The target is a rhodanese domain-containing protein from an unclassified Microbacterium, shown here as what may be a single domain: MSDTATVPVVSIEDVEGFIADGSRTIVDVNSAERYAEGHVPGALHVDKTNLEAELPADRSAGLVFYCGGPTCQAAPNAARVAASIGYENVAVLSAGISGWTESGKPVETA

The starting binder is an antibody Fv, with each chain numbered sequentially: VH: EVQLQQSGAELVRPGASVKLSCTASGFDFLKSQMHWVKQRPEQGLEWIGRIAPKQGYVRYAPKFQDKATITADTSSNTAYLQLSSLTSEDTAVYYCTRRYYTESRPTSYWGQGTTLTVSS VL: DIQMTQTTSSLSASLGDRVTISCRASQDIEGELNWYQQKPDGTVKLLIYYAIGLASGVPSRFSGSGSGTDYSLTISNLEQEDIATYFCQQNYSMKDTFGGGTKVEIK

Predicted starting complex, target first:
């Protein structure tokens, strides 16, 4: 049951598909200030210290976590915590918000 | 082979405007974000701003908000930097640059630089 | 407004030395820091991405470290081709800023 390998990773192209068909919830675990400055369209901001209270109640929902970029550990850590509390389908956009923007993708501001 | 080819050196008078260009090849311009960077003689690098060519979304450093206009032409894969109301402070080398982003290892590409001289 | 400070503007070292270049951010940038090398001819390349990641094609003698506000670039075994100016750059905000640069010379 314990897995020392990384959480499943999705590409920027995968996330574009998830936004288009609504099949996954995209979760931003950056600070509220970074989220407001720019986030993946439709992404839910979740305080990484308060995941259980802030994630969608439906534990069967597909979740994709992201943070700053490829070496940021906040997103993979949040995904592992979500899995440990019963979320059945978790993944990470390892490119993060920085990879998203450097690929010329649009952002939302709040 | 990725290339960012910048326009040639410019010599202009104070008060004029200039438009510098950066033509991209070897990557999908529509899946990129193009950055402009200023380097004055014996000074460091200054970020001017960026554009996502497909969406036209632009951001500027506060210092350049009223100085620079960044645009792109997706039919020619070219980003532009227009500088207005030129002063001696605008004398610099201007670079265009793009960070290429993959799941494994990023890299960056830089143009050769365009020298702008503002002289009375 | 995130300011990046490289307090050492130049340093001299011998071939084979271990060289460390420092960079400080005016606020916590959570490791969102890049290092660039600018050669004397003006060419620039990315060395380190997100504080510790080695960019494509960069020799393993380069490494990055740090967190919070304090970051470092280390060259473990200085070579002639490493004569350059090194810039840190934060990517934490949507508006990049660069440090002032540190020039490395052979003495």
């Amino acid at each position: 049951m314990s897995d020392t390998a990384t959480v499943p990773v999705v590409s920027i192209e995968d996330v574009e598909g998830f936004i288009a068909d609504g099949s996954r919830t995209i979760v931003d675990v950056n600070s509220a200030e970074r989220y407001a400055e720019g986030h993946v369209p439709g992404a839910l901001h979740v305080d990484k210290t308060n995941l259980e209270a802030e994630l969608p109640a439906d534990r069967s929902a597909g979740l994709v976590f992201y943070c700053g970029g490829p070496t940021c550990q906040a997103a993979p850590n949040a995904a592992r915590v979500a899995a440990s509390i019963g979320y059945e389908n978790v993944a990470v956009l390892s490119a993060g918000i920085s990879g998203w923007t450097e690929s010329g993708k649009p952002v939302e501001t709040a | 082979e990725v290339q960012l080819q910048q326009s040639g050196a410019e010599l202009v008078r104070p008060g004029a405007s200039v438009k510098l260009s950066c033509t991209a090849s070897g990557f999908d311009f529509l899946k990129s974000q193009m950055h402009w960077v200023k380097q004055r003689p014996e000074q460091g690098l200054e970020w001017i701003g960026r554009i996502a060519p497909k969406q036209g979304y632009v951001r500027y450093a506060p210092k350049f908000q009223d100085k620079a206009t960044i645009t792109a032409d997706t039919s020619s894969n070219t980003a532009y930097l227009q500088l207005s109301s030129l002063t001696s402070e605008d004398t610099a080398v201007y670079y265009c640059t793009r960070r290429y982003y993959t799941e494994s290892r990023p890299t960056s590409y830089w143009g050769q630089g365009t020298t702008l001289t503002v002289s009375s | 407004d995130i300011q990046m400070t490289q307090t050492t503007s130049s340093l001299s070292a011998s071939l084979g030395d271990r060289v460390t270049i420092s960079c400080r951010a005016s606020q916590d940038i959570e490791g969102e820091l890049n290092w660039y090398q600018q050669k004397p001819d003006g060419t620039v390349k990315l060395l380190i991405y997100y504080a510790i990641g080695l960019a494509s094609g960069v020799p393993s003698r380069f490494s990055g470290s740090g967190s919070g506000t304090d970051y470092s670039l280390t060259i473990s075994n200085l070579e002639q081709e490493d004569i350059a100016t090194y810039f840190c750059q934060q990517n934490y905000s949507m508006k990049d800023t660069f440090g002032g640069g540190t020039k490395v010379e052979i003495k």

The site combines helical residues of the target, notably R34, E37 and the stretch from I97 to S103, with loops around P70 and G104. Initially, the heavy chain gathers around target E102, while the light chain spans target R34, E37 and G68 to T71. All structures and binding outcomes below come from computation, and none is measured. Each trial modifies the best design so far, called the parent sequence.

## Trial 1: light-chain 52

Light-chain I52Y replaces a CDR-L2 residue that has no persistent contact with the target. For this substitution, the predicted binding verdict is neutral, and the parent sequence stays. The tyrosine also finds no lasting partner, which probably explains its lack of effect, although light-chain Y50 loses its contacts with target G68.

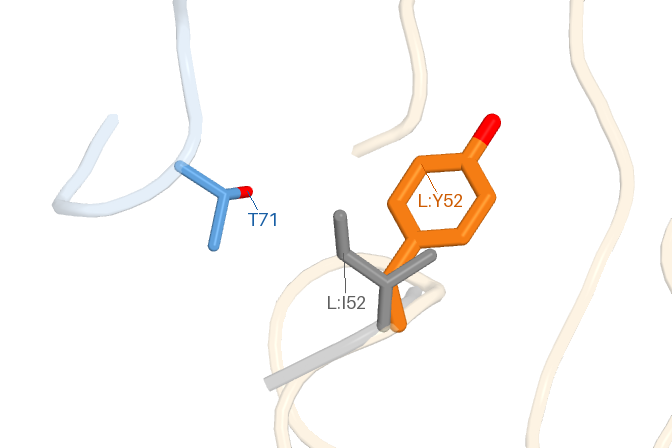
Light-chain I52Y beside target T71, with the old side chain in gray, the new one in orange and the target in blue. In every panel, a dashed line is a polar contact in that particular model; only those that persist from model to model count as bonds in the text.

## Trial 2: heavy-chain 101, light-chain 49 and 52

Heavy-chain Y101F alters a CDR-H3 ring lying against target S98, G99 and E102. It comes with light-chain Y49H, at a framework residue grazing target P70, and light-chain I52R, which starts without a stable contact. Following these substitutions, the target is predicted to be bound worse than by the parent sequence, which is retained.

Heavy-chain F101 keeps only target E102, light-chain H49 rests on target P70, and light-chain R52 remains unengaged. Reduced coverage of the helix may be responsible, but no substitution is isolated.

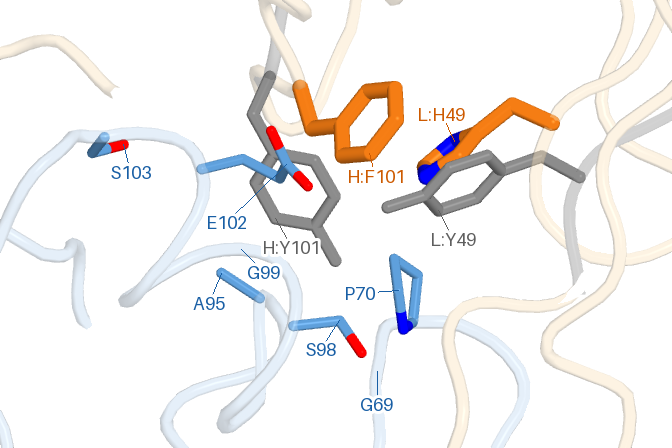
Heavy-chain Y101F and light-chain Y49H with target P70, S98, G99 and E102.

## Trial 3: heavy-chain 31

Heavy-chain K31E reverses a CDR-H1 charge that skims target E102 to K105. The predicted interaction between the target and this variant benefits, and it becomes the parent sequence. The glutamate forms a salt bridge with target K105. Replacing a lysine near another lysine with an opposite charge apparently outweighs the new proximity to acidic target E16.

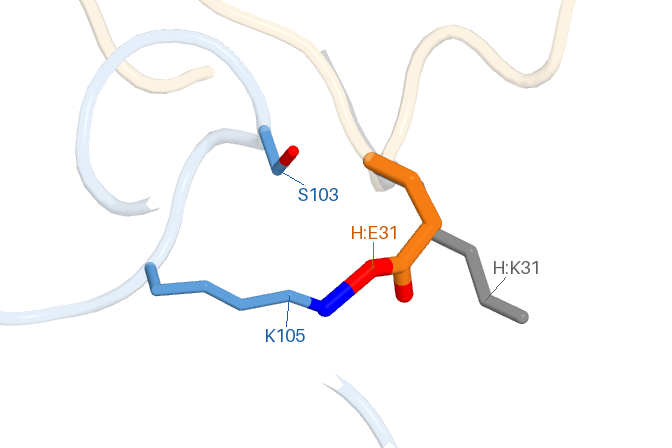
Heavy-chain K31E with target S103 and K105.

## Trial 4: heavy-chain 98 and 101

Heavy-chain R98N and Y101K change two CDR-H3 residues, the first marginally touching target E102 and the second covering the helix around target G99. Where both are made, predicted affinity falls sharply, and the pair is discarded. The variant cannot be placed reliably, so its contacts are unknown. A flexible, charged lysine may be a poor replacement for a flat ring, though either substitution could be responsible.

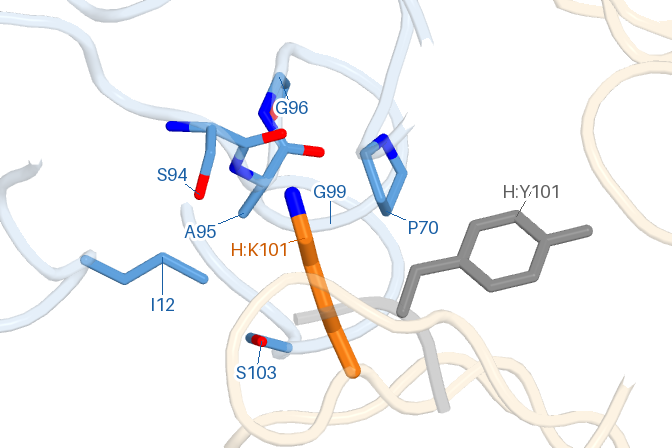
Heavy-chain Y101K, overlaid on the earlier pose, with target P70, A95, G99 and S103.

## Trial 5: heavy-chain 102, light-chain 50 and 94

Heavy-chain T102L changes a residue that brushes target P70, and light-chain Y50I removes a ring set against target T71 and C72. Light-chain M94W enlarges a CDR-L3 residue nestled among target E37, G38, I97 and T101. The predicted binding verdict is strongly unfavorable, and none is kept. No dependable model of the complex emerges. Crowding by the rigid tryptophan and loss of the tyrosine's surface are both plausible causes.

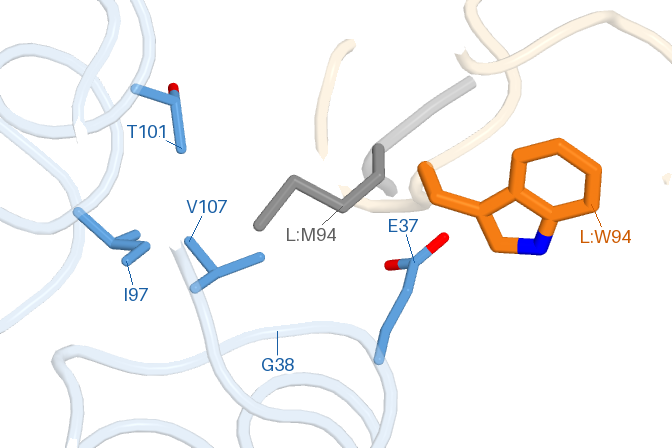
Light-chain M94W, superposed on the earlier pose, with target E37, G38, I97, T101 and V107.

## Trial 6: heavy-chain 33 and 99, light-chain 91

Heavy-chain Q33S and R99Q both concern target E102, which Q33 meets through a backbone hydrogen bond and R99 through a salt bridge. Light-chain N91F changes a residue loosely adjoining target R34 and S98. Following these substitutions, the target is expected to be bound about as well as by the parent sequence, which stands.

The serine preserves the backbone bond, but the salt bridge disappears. Light-chain F91 leans on target S98, and heavy-chain S32 gains a backbone bond with target G104, so gains may offset the loss.

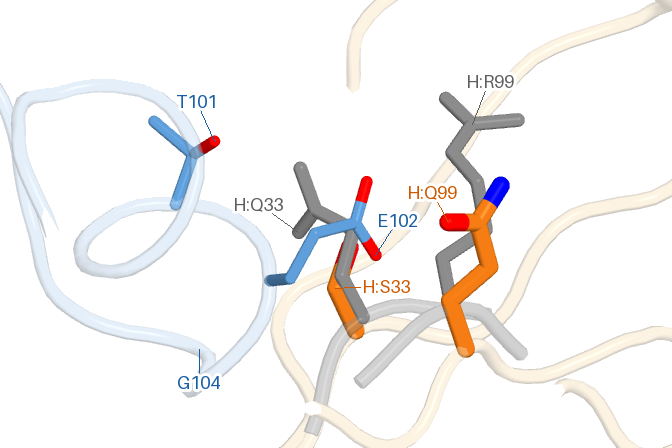
Heavy-chain Q33S and R99Q with target T101, E102 and G104.

## Trial 7: heavy-chain 33 and 52

Heavy-chain Q33S, again shortening the residue against target E102, is paired with heavy-chain A52I, at a CDR-H2 alanine that scarcely reaches target G104. The modelled interaction benefits, and both substitutions enter the parent sequence.

The isoleucine contacts target T101 and G104, while the serine stays against target E102 without the backbone bond. Heavy-chain Q55 and Y57 gain hydrogen bonds to the target backbone, as heavy-chain R59 loses its own. The larger hydrophobic side chain may fill space beside the smaller serine, but their contributions cannot be separated.

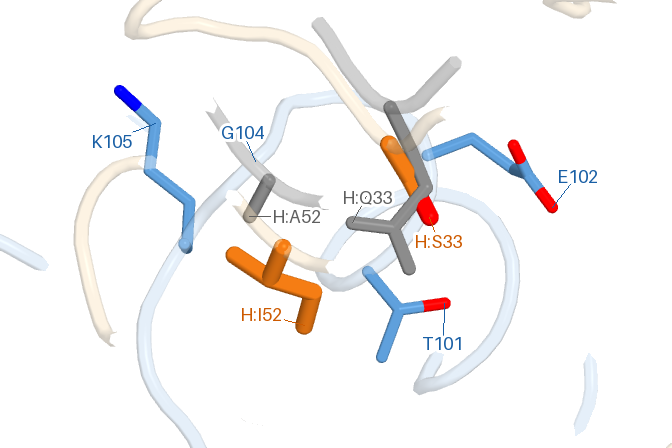
Heavy-chain Q33S and A52I with target T101, E102, G104 and K105.

## Trial 8: heavy-chain 32

Heavy-chain S32G removes a side chain in slight contact with target E102, S103 and G104. Where this substitution is made, computed affinity slips, so the serine stays. The glycine's own contacts are similar, but heavy-chain S33 and H35 disengage from target E102, and heavy-chain R50 loses a hydrogen bond to target T101. Glycine's flexibility may unsettle the loop that positions neighboring residues.

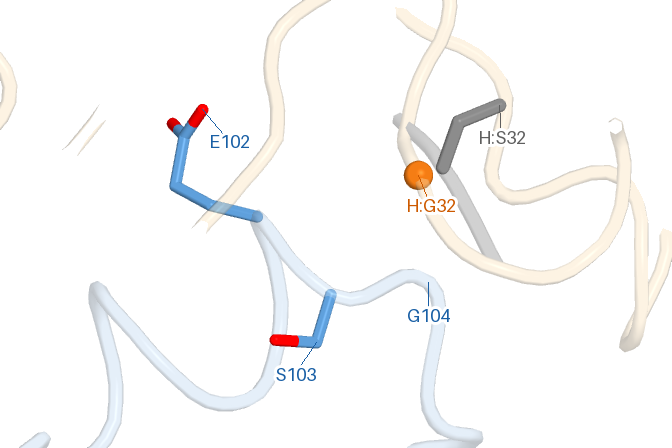
Heavy-chain S32G with target E102, S103 and G104.

## Trial 9: heavy-chain 54 and 57, light-chain 32

Heavy-chain K54R changes a residue grazing target G104, and heavy-chain Y57E replaces one that contacts target V107 and bonds to the backbone of target E37. Light-chain E32Y removes a CDR-L1 glutamate that lies against target G68 and forms a salt bridge with target R34. The predicted binding verdict is favorable, and all three are carried forward.

Neither new heavy-chain residue holds a lasting contact. Light-chain Y32, however, hydrogen-bonds to target N30 and sits against target R34, G68 and I97, while heavy-chain S33 regains its backbone bond with target E102. The ring, offering both a broad surface and a polar tip, is the likeliest contributor, although it is not tested alone.

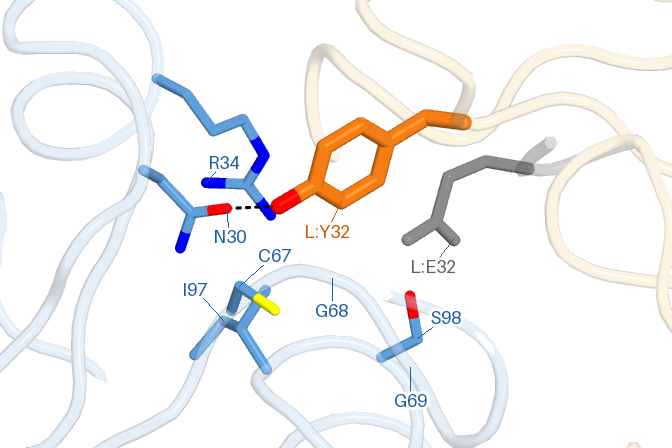
Light-chain E32Y with target N30, R34, G68 and I97.

## Trial 10: heavy-chain 33, light-chain 92

Heavy-chain S33D places an acid where serine meets target E102. Light-chain Y92H changes a CDR-L3 residue that lies along target R34 and hydrogen-bonds with it. Following these substitutions, the target is predicted to be bound worse than by the parent sequence, and both are dropped.

The histidine touches target E33 and R34 but retains only part of the hydrogen bonding. Heavy-chain D33 and H35 lose their bonds to target E102. Repulsion between the acids is a reasonable suspect, though the histidine may contribute.

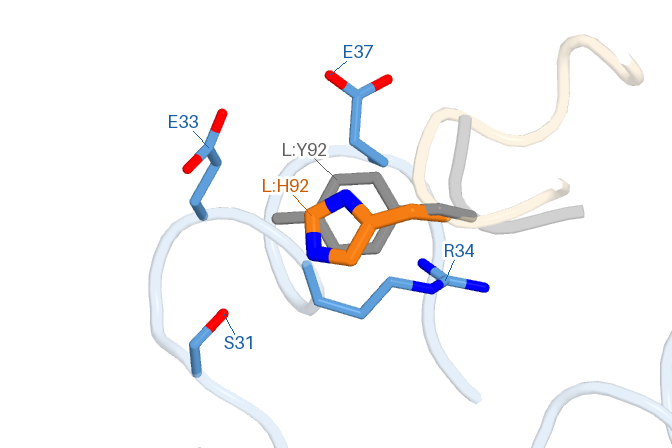
Light-chain Y92H with target S31, E33, R34 and E37.

## Trial 11: heavy-chain 33

Heavy-chain S33Y puts a large ring in place of the serine whose backbone bonds with target E102. The predicted interaction suffers, and the parent sequence is unchanged. The tyrosine reaches target T101, G104 and the backbone of K105, but leaves E102. Heavy-chain H35 also loses target E102, and heavy-chain I52 loses target G104. The ring's bulk appears to displace more useful contacts than those it makes.

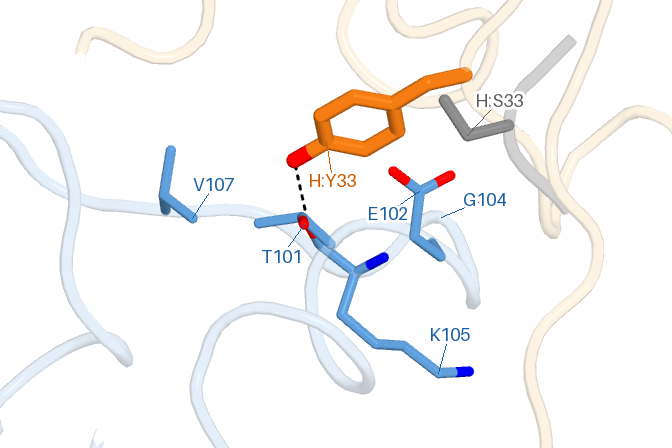
Heavy-chain S33Y with target T101, E102, G104 and K105.

## Trial 12: heavy-chain 32, light-chain 49

Heavy-chain S32D adds a charge at the edge of target E102 to G104, and light-chain Y49R replaces a ring now resting on target P70 and T71. Where both are made, expected affinity drops steeply, and neither is adopted. The binder's placement is too uncertain to assign contacts. An acid near target E102 or a long cation against an uncharged loop could each be costly.

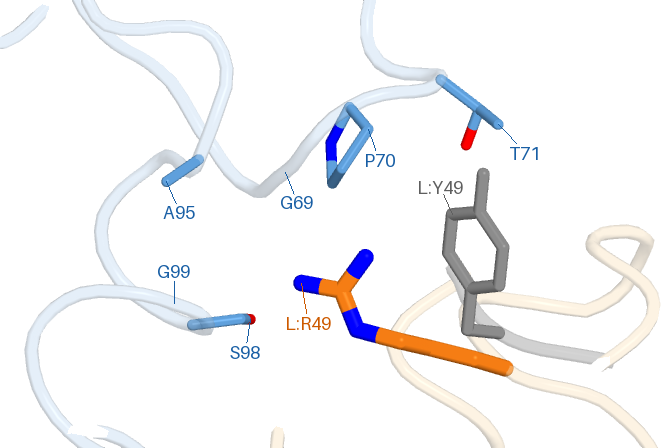
Light-chain Y49R with target G69, P70, T71 and S98.

## Trial 13: heavy-chain 31, light-chain 32 and 49

Heavy-chain E31T removes the partner of target K105. Light-chain Y32Q replaces the ring among target N30, R34, G68 and I97, and light-chain Y49S the ring on target P70 and T71. The computed binding verdict is neutral, so the parent sequence remains.

Heavy-chain T31 only skims the target, light-chain S49 disengages, and light-chain Q32 keeps target G68 while bonding to target S98. Heavy-chain S33 and H35 release target E102, whereas CDR-H2 gains contacts at target T101, P106 and V107. These gains may compensate, but the contacts do not fully explain the tolerance.

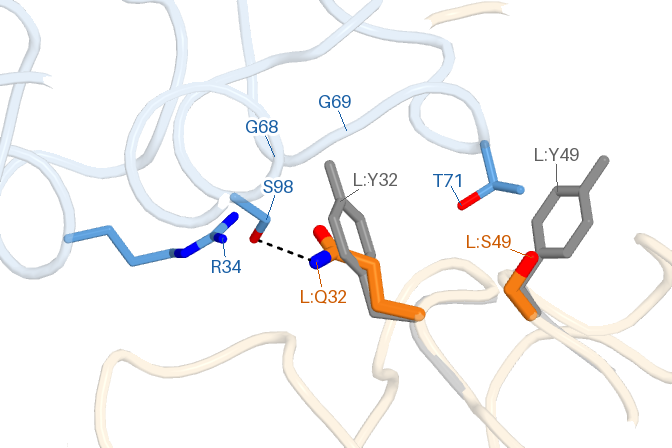
Light-chain Y32Q and Y49S with target R34, G68, T71 and S98, the old binder overlaid on the new pose.

## Trial 14: heavy-chain 104

Heavy-chain S104E changes a CDR-H3 residue at the fringe of target P70. Following this substitution, the target is predicted to be bound about as well as before, and the serine is kept. The glutamate is equally peripheral and gains no charged partner, which probably accounts for the result.

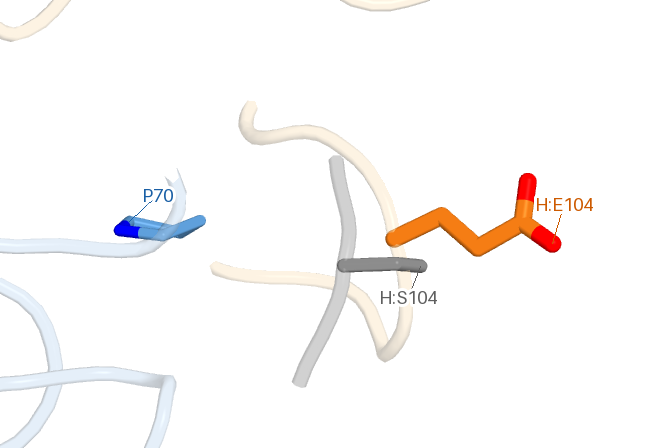
Heavy-chain S104E with target P70.

## Trial 15: heavy-chain 101, light-chain 92

Heavy-chain Y101N removes the ring covering target P70, S98, G99 and E102, and light-chain Y92R replaces the tyrosine alongside target R34. The modelled interaction suffers severely, and the pair is set aside.

The binder shifts, with heavy-chain N101 now meeting target E13 and S103, and heavy-chain S33 and H35 leaving target E102. Light-chain R92 forms a salt bridge with target E33 but sits beside the like charge of target R34. Lost aromatic contact and repulsion may both contribute.

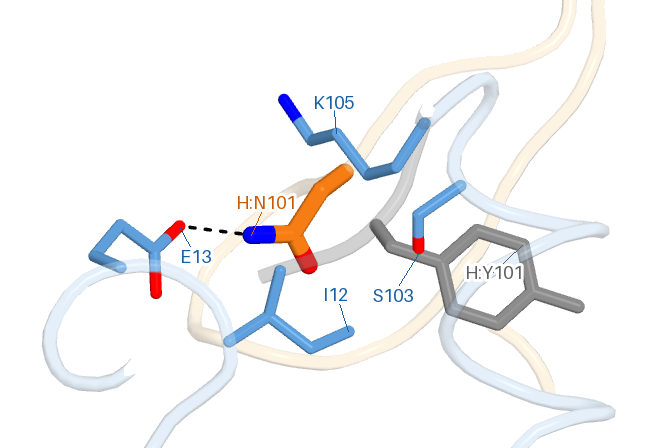
Heavy-chain Y101N with target I12, E13, S103 and K105, the old binder overlaid on the new pose.

## The resulting design

The best design is that of trial 9, which is predicted to bind far better than the start. It carries heavy-chain K31E, Q33S, A52I, K54R and Y57E with light-chain E32Y, and its interface is modelled with confidence.

Its sequence is: VH: EVQLQQSGAELVRPGASVKLSCTASGFDFLESSMHWVKQRPEQGLEWIGRIIPRQGEVRYAPKFQDKATITADTSSNTAYLQLSSLTSEDTAVYYCTRRYYTESRPTSYWGQGTTLTVSS VL: DIQMTQTTSSLSASLGDRVTISCRASQDIEGYLNWYQQKPDGTVKLLIYYAIGLASGVPSRFSGSGSGTDYSLTISNLEQEDIATYFCQQNYSMKDTFGGGTKVEIK

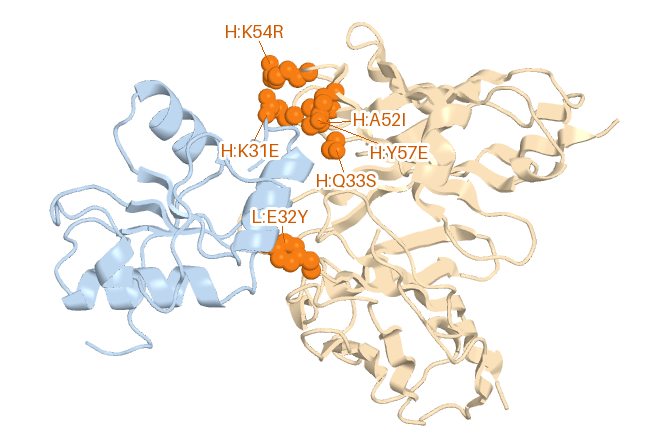
The final complex, with the target in pale blue, the binder in pale orange and side chains that differ from the start as orange spheres.

The predictions favor a heavy chain that surrounds target E102 with a small, neutral S33, a hydrogen-bonding H35 and a cationic R99. Nearby, they favor an acid at heavy-chain 31 for target K105 and a hydrophobic heavy-chain I52 against target G104. Tyrosine is preferred at heavy-chain 101 over the helix and at light-chain 92 along target R34, although neither is varied alone. The light chain completes the interface with Y32 between target N30 and I97, Y49 and Y50 on the target's G68 to C72 loop, N91 bonded to target S98, and a flexible M94 against target G38 and I97. Not every contact is indispensable, since heavy-chain 31 and 99 and light-chain 32, 49 and 91 can change in certain combinations without predicted loss.

The clearest things to avoid are glycine at heavy-chain 32 and a bulky ring at heavy-chain 33. On evidence from combined substitutions, the predictions also disfavor acids at those positions, basic residues at light-chain 49 or 92, and replacement of heavy-chain Y101 or of light-chain Y50 and M94.